The target is diphthamide biosynthesis protein 3.

Target sequence: MGAYYDEIEIEDMVWDAEKRVYHYPCPCGDRFEISRQQLANYEDIATCPSCSLIIRVIYDPVSRHFVR

Starting antibody Fv, with each chain numbered sequentially: VH: EVQLVESGGGLIQPGGSLRLSCAASGFDLSWEVLSWVRQAPGKGLEWVSVIVTSRRTYYADSVKGRFTISRDNSKNTLYLQMSSLRAEDTAVYYCARLESGRFDYWGQGTMVTVSS VL: DIQMTQSPFTLSASVGDRVTITCRASQSINNYLNWYQQKPGKAPKLLIYAASNLQSGVPSRFSGSESGTDFTLTISSLQPEDFATYYCQQHKGIAMTFGQGTKVEIK

Modelled complex:
């Protein structure tokens, strides 16, 4: 199997204040990441820095509290 | 000091079941991504399974449906439940920490022999 | 699955020799490649990660490089403790795969 694709609610991700990204566990032992700037730009793909897997992040674009 | 110690290997007949354990010390398994990697005698390394911190599990195609990875964070222990064992499952089984795609800490391994 | 083809299978060398081991990936894997050393009866030990980065505590005579889908482990001056089997490993996707190994033997 090539790239892993799954859909994850933003509420199930963890905010990392030091790196300024939301995290979610990756099967390679790293974490998927998506920044508030990416979410503010209506991006919904979190990527892993250590492999080619991606996930889709489900969020309410009207809420916007997670982009502040 | 970080240590991983595997146990539960042995001789088993084809079709049998066996549960491997990996006891961790020097770190808290609840924050780690853990994996089983095996090595048949005289052969190379083969990734078997991984469990991530959300407890989602992933398997090599060769073991899907027959092996189950799990962990008990209160005992700081990783498990591999093996069933429907075949001769090709004969190997030394290592538990390892998986970090950013790398297996950076390994146990000493436990031998599983599947033979009539 | 991504196949990692390692060469040679066996390599004979003397202490002090420069040793080169190659892995070839069946498709692009970026720099998602690691190298391990394994001695008989022991677990593997991580040497190189992200194709070229030296793991903490590994001697500087070890180095890694990449060109396209070809990856190379180099030992600049072989020491007696370096006689072992070496494996590459890719982690581009879920199914992580290893090369079949290169045994480095004393000449």
């Amino acid at each position: 199997m090539g790239a892993y694709y799954d859909e994850i609610e933003i509420e199930d991700m963890v905010w990392d204040a030091e790196k300024r990204v939301y995290h979610y566990p990756c099967p390679c032992g790293d974490r998927f990441e998506i920044s508030r700037q990416q979410l503010a730009n209506y991006e919904d793909i979190a990527t892993c820095p250590s492999c080619s897997l991606i996930i889709r992040v489900i969020y309410d674009p009207v809420s916007r509290h997670f982009v502040r | 000091e970080v240590q991983l110690v595997e146990s539960g290997g042995g001789l088993i007949q084809p079709g049998g079941s066996l549960r491997l354990s990996c006891a961790a010390s020097g770190f808290d398994l609840s924050w780690e991504v853990l994996s089983w990697v095996r090595q048949a005698p005289g052969k190379g390394l083969e990734w078997v399974s991984v469990i991530v911190t959300s407890r989602r599990t992933y398997y090599a195609d060769s073991v899907k449906g027959r092996f189950t990875i799990s962990r008990d964070n209160s005992k700081n222990t990783l498990y591999l439940q093996m069933s429907s064992l075949r001769a090709e499952d004969t190997a030394v089984y290592y538990c390892a920490r998986l970090e950013s795609g790398r297996f950076d800490y390994w146990g000493q391994g436990t031998m599983v022999t599947v033979s009539s | 699955d991504i196949q990692m083809t390692q060469s040679p299978f066996t390599l004979s060398a003397s202490v002090g020799d420069r040793v080169t081991i190659t892995c070839r990936a069946s498709q692009s894997i970026n720099n998602y490649l690691n190298w391990y050393q394994q001695k008989p009866g022991k677990a593997p030990k991580l040497l190189i990660y992200a194709a070229s980065n030296l793991q903490s505590g590994v001697p500087s005579r070890f180095s890694g490089s990449e060109s396209g889908t070809d990856f190379t482990l180099t030992i600049s001056s072989l020491q007696p403790e370096d006689f072992a089997t070496y494996y590459c490993q890719q982690h581009k996707g879920i199914a992580m795969t290893f090369g079949q190994g290169t045994k480095v033997e004393i000449k």

All structures and binding outcomes here are computed predictions, untested by experiment.

## Round 1: VH 100

VH S100, in CDR-H3, only grazes the target's C28, G29, D30 and S50. What does S100→K do?

Result: Predicted affinity increases, and this design becomes the reference. The lysine rests against target D30 and forms a backbone hydrogen bond with C28, while VH V52 and VL M96 gain contacts along target C26 to C28. A long, positive side chain probably suits the acidic D30.

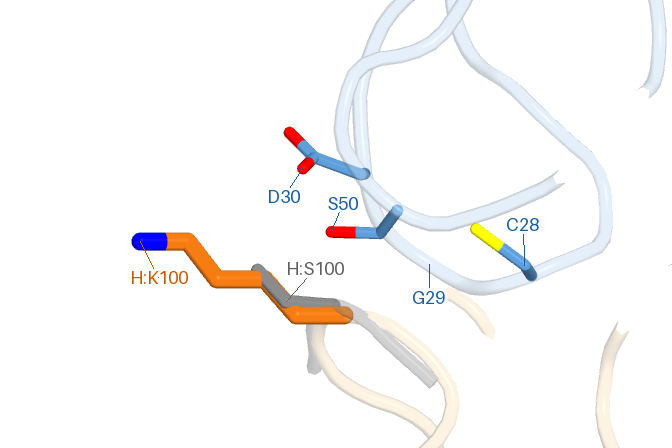
VH S100→K beside target C28, G29, D30 and S50, with the old side chain gray, the new one orange and the target blue. In every panel, a dashed line is a polar contact in that particular model; the text goes by what most predictions agree on, which may be fewer bonds.

## Round 2: VH 58, VH 101 and VL 32

VH Y58 hydrogen-bonds to target Y5 and touches P27, and VH G101 bonds backbone to backbone with C28. VL Y32 covers target S50 to S52, hydrogen-bonding to the C51 backbone. How does VH Y58→E/G101→R with VL Y32→F fare?

Result: Predicted affinity decreases sharply, so the reference stays. The binder shifts, VH E58 hardly reaches the target, and VL F32, H91 and K92 lose their hold on target S50 to S52. VH R101 keeps the backbone bond, but its bulk may force the move; the three effects cannot be separated.

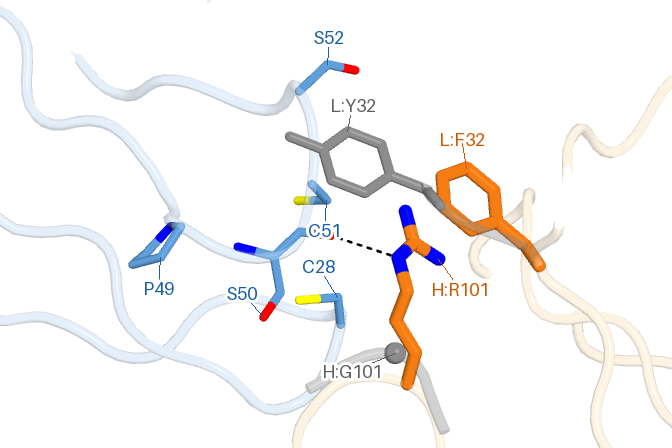
VH G101→R and VL Y32→F near target C28 and P49 to S52.

## Round 3: VL 32

Can VL Y32→N stand in for the ring lying across target S50 to S52?

Result: Predicted affinity decreases, and the tyrosine is kept. Asparagine only brushes the loop, probably because it is too small to cover it.

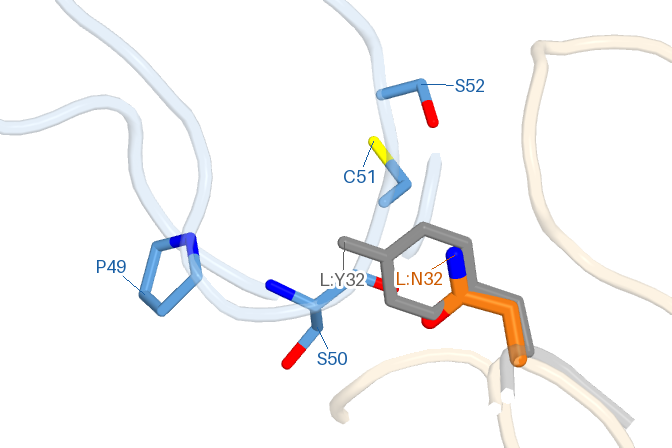
VL Y32→N next to target P49 to S52.

## Round 4: VH 58

VH Y58 sits against target Y5 and P27. What follows from Y58→R?

Result: Predicted affinity is about unchanged, and the reference stands. Arginine leaves target P27 but lies along Y5 and hydrogen-bonds to its backbone, which may compensate.

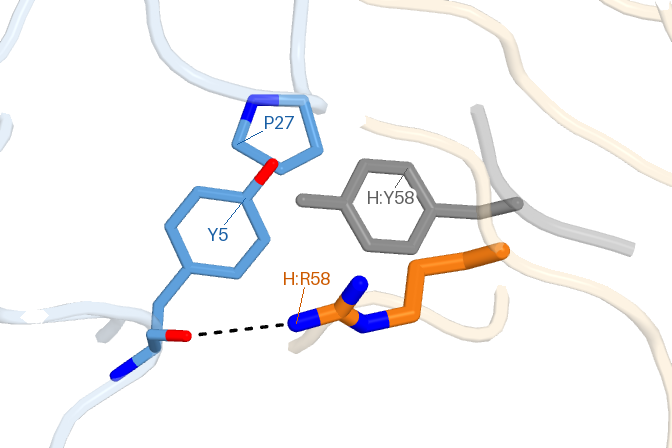
VH Y58→R with target Y5 and P27.

## Round 5: VH 56

VH R56, in CDR-H2, forms a salt bridge with target D6. How does R56→T affect the interface?

Result: Predicted affinity holds roughly steady, and the replacement is not adopted. Threonine loses the bridge and merely skims target Y5. The charge pair seems to add little, perhaps because water competes for both partners.

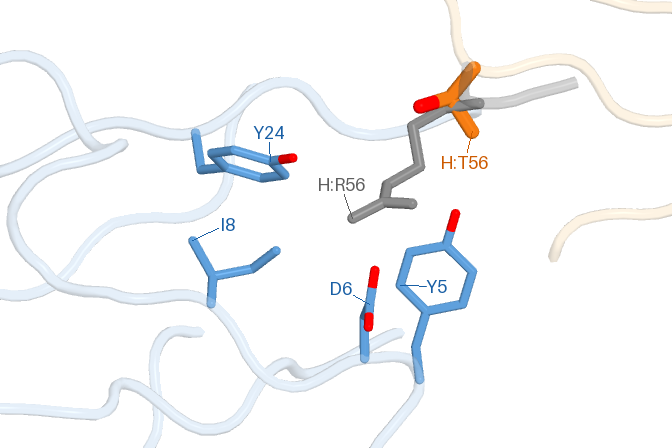
VH R56→T near target Y5, D6, I8 and Y24.

## Round 6: VH 58, VH 99 and VL 92

VH Y58 engages target Y5 and P27, while VH E99 grazes C28 and G29. VL K92 touches target S52 and shares a backbone hydrogen bond with it. What comes of VH Y58→H/E99→D with VL K92→E?

Result: Predicted affinity increases, making this the new reference. VH H58 keeps the tyrosine's contacts, VH D99 remains peripheral, and VL E92 adds a side-chain hydrogen bond to target S52. That bond may help, since a carboxylate readily pairs with a serine hydroxyl, but this round cannot assign credit.

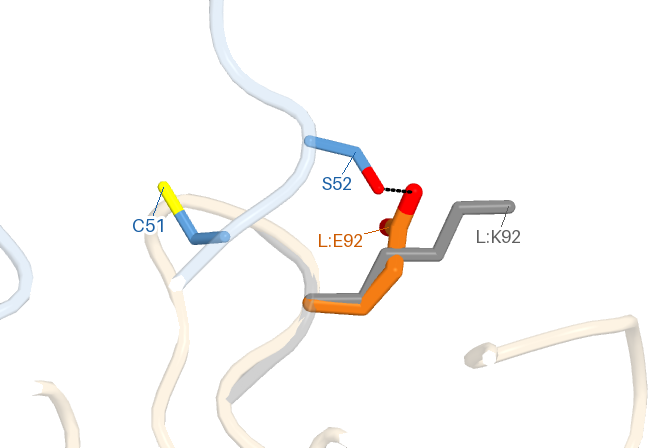
VL K92→E beside target C51 and S52.

## Round 7: VL 32

VL Y32 still covers target S50 to S52 and bonds to the C51 backbone. What happens with Y32→F alone?

Result: There is no clear change in predicted affinity, so the tyrosine stays. Phenylalanine loses the hydrogen bond but remains against target S50 and C51. The ring appears to matter more than the hydroxyl, and this replacement alone is unlikely to explain round 2.

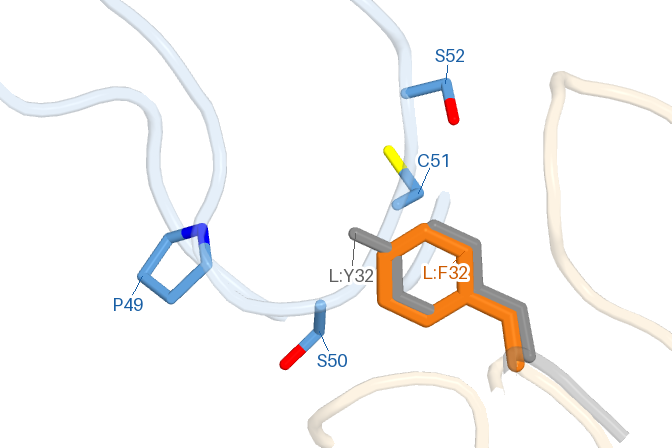
VL Y32→F alongside target P49 to S52.

## Round 8: VH 98, VH 101 and VL 30

VH L98 lightly touches target P27 to G29, VH G101 bonds to the C28 backbone, and VL N30 hydrogen-bonds to S52. What is the effect of VH L98→G/G101→S with VL N30→M?

Result: A large decrease in predicted affinity leaves the reference in place. VH S101 touches target C28 without the backbone bond, VL M30 loses the bond to S52, and VH G98 offers almost no contact. The missing bonds are plausible causes, though neither is tested separately.

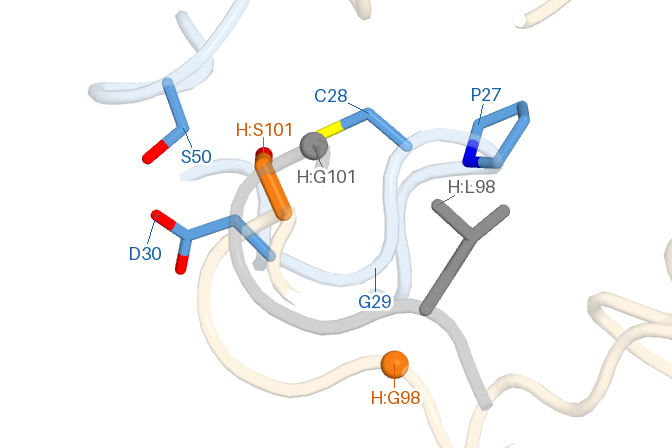
VH G101→S/L98→G near target P27 to D30 and S50.

## Round 9: VH 52, VH 58 and VL 94

VH V52 rests on target P25 and P27, VH H58 bonds to Y5, and VL I94 touches Y5 and L53. How does VH V52→H/H58→I with VL I94→L compare?

Result: Predicted affinity decreases steeply, and none of the three is kept. All the new side chains touch target Y5 and P27, yet VH I58 cannot hydrogen-bond, VH H52 leaves P25, and VL M96 loses C28. Crowding around the proline is one possible explanation.

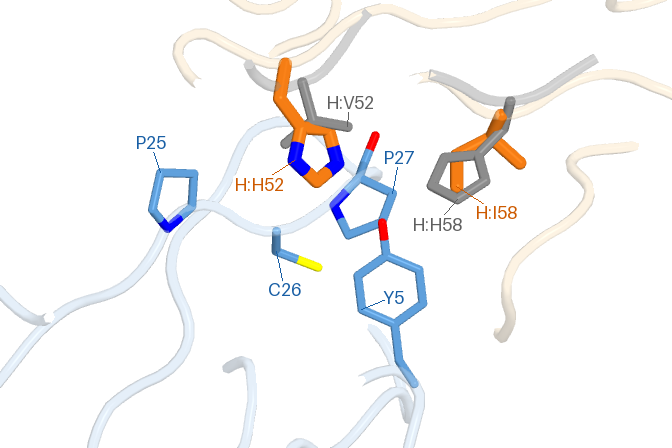
VH V52→H/H58→I with target Y5 and P25 to P27.

## Round 10: VH 52

VH V52 meets two target prolines, P25 and P27. What does V52→N do by itself?

Result: Predicted affinity decreases, so valine remains. Asparagine keeps only a faint contact with target P25, and VH R56 loses target Y24. A polar amide is probably a poor partner for nonpolar proline rings.

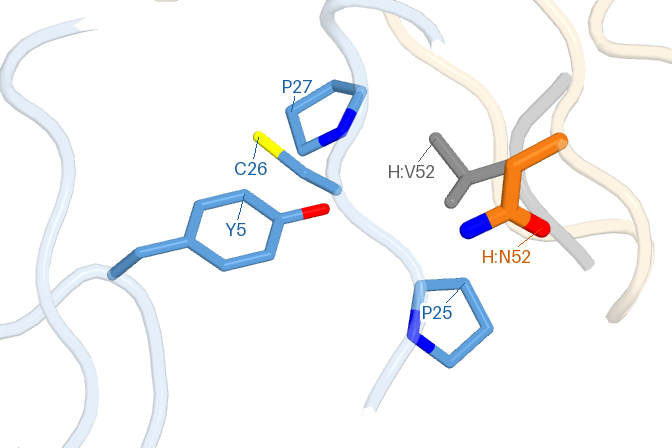
VH V52→N beside target Y5 and P25 to P27.

## Round 11: VH 58

VH H58 hydrogen-bonds to target Y5 and leans on Y5 and P27. What if H58→Y restores the original residue?

Result: The reversal decreases predicted affinity and is dropped. Tyrosine makes the same contacts, so these do not explain the difference. The comparison does suggest that histidine contributes to the gain in round 6.

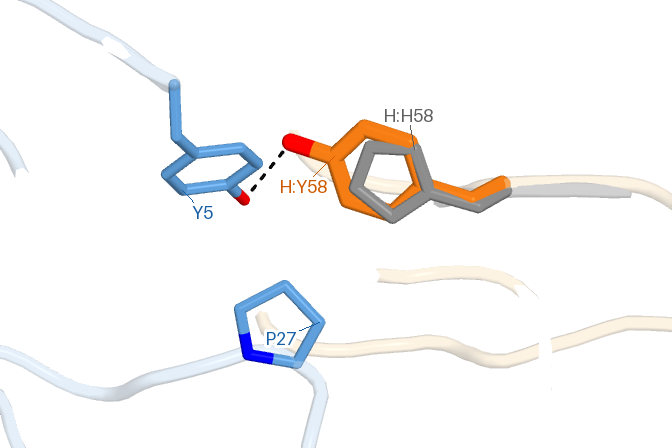
VH H58→Y against target Y5 and P27.

## Round 12: VH 99

VH D99 is in slight contact with target C28 and G29. Does removing its charge through D99→N matter?

Result: Predicted affinity stays about level, and the reference is retained. Asparagine is just as peripheral, so charge here seems unimportant.

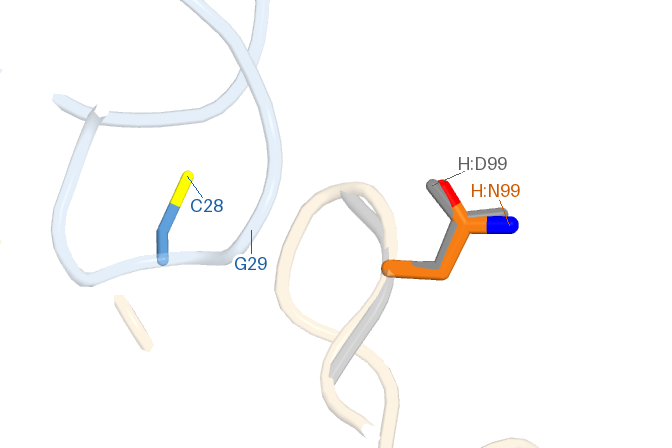
VH D99→N near target C28 and G29.

## Round 13: VH 98, VL 92 and VL 94

VH L98 skims target P27 to G29, VL E92 touches and bonds to S52, and VL I94 meets Y5 and L53. Where does VH L98→Y with VL E92→D/I94→L lead?

Result: Predicted affinity decreases, and the set is discarded. VH Y98 settles against target P27 and C28, but VL M96 loses C28. VL D92 keeps its hydrogen bonds with less packing against target S52, and VL L94 trades Y5 for P27. The losses may outweigh the gains, with no single replacement clearly responsible.

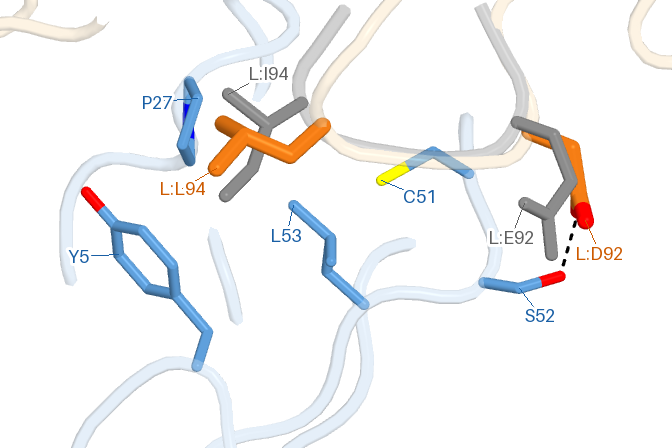
VL E92→D/I94→L with target Y5, P27 and C51 to L53.

## Round 14: VL 32

VL Y32 spans target S50 to S52. How does Y32→S, a hydroxyl without the ring, perform?

Result: With serine, predicted affinity decreases, and the reference stands. Serine scarcely reaches target S50 and C51, and VL E92 loses its side-chain bond to S52. Together with the asparagine and phenylalanine results, this points to a preference for a broad aromatic surface.

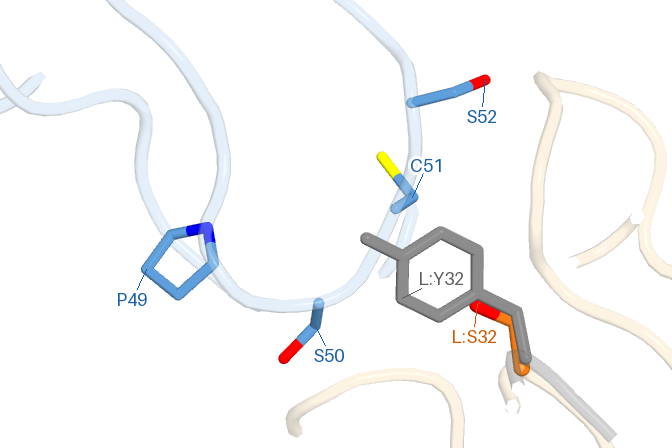
VL Y32→S facing target P49 to S52.

## Round 15: VH 100

VH K100 lies against target D30. What does K100→F bring?

Result: Predicted affinity decreases greatly, and lysine is kept. Phenylalanine still touches target D30, so contact alone does not account for the change. A nonpolar ring probably shields the carboxylate from water without offering a compensating charge.

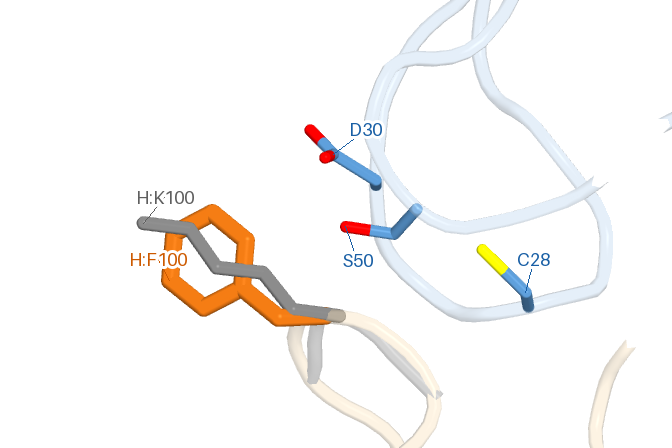
VH K100→F near target C28, D30 and S50.

## What the target wants

The best design comes from round 6 and carries VH Y58→H/E99→D/S100→K with VL K92→E. Its interface is confidently modelled, and its predicted affinity is far above the starting design's.

Final sequences: VH: EVQLVESGGGLIQPGGSLRLSCAASGFDLSWEVLSWVRQAPGKGLEWVSVIVTSRRTHYADSVKGRFTISRDNSKNTLYLQMSSLRAEDTAVYYCARLDKGRFDYWGQGTMVTVSS VL: DIQMTQSPFTLSASVGDRVTITCRASQSINNYLNWYQQKPGKAPKLLIYAASNLQSGVPSRFSGSESGTDFTLTISSLQPEDFATYYCQQHEGIAMTFGQGTKVEIK

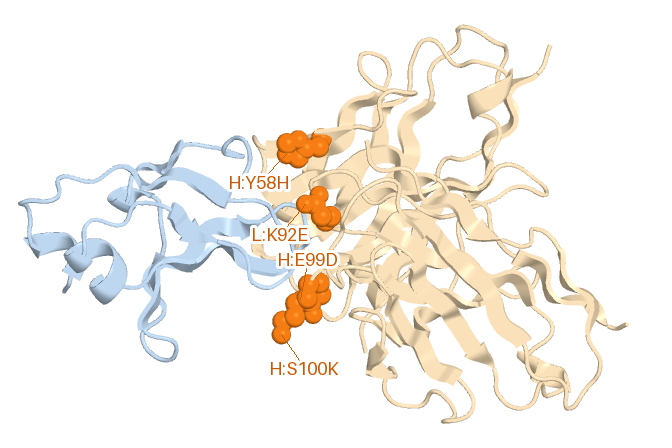
The final complex, with the target pale blue, the binder pale orange and the replaced side chains as orange spheres.

Along target P25 to D30, the predictions favor a compact nonpolar residue at VH 52 against the prolines and lysine at VH 100 beside D30. Glycine at VH 101, bonded to the target's C28 backbone, seems worth keeping, although it is only ever replaced in combination. Against target Y5 and P27, histidine is preferred to tyrosine at VH 58.

At the target's S50 to L53 loop, they favor an aromatic ring at VL 32. The best design also has hydrogen-bonding residues at VL 30, 91 and 92 and isoleucine at VL 94, whose individual contributions are unresolved. The charges at VH 56 and VH 99 appear dispensable.

The predictions argue against small polar residues at VL 32, asparagine at VH 52 and phenylalanine at VH 100.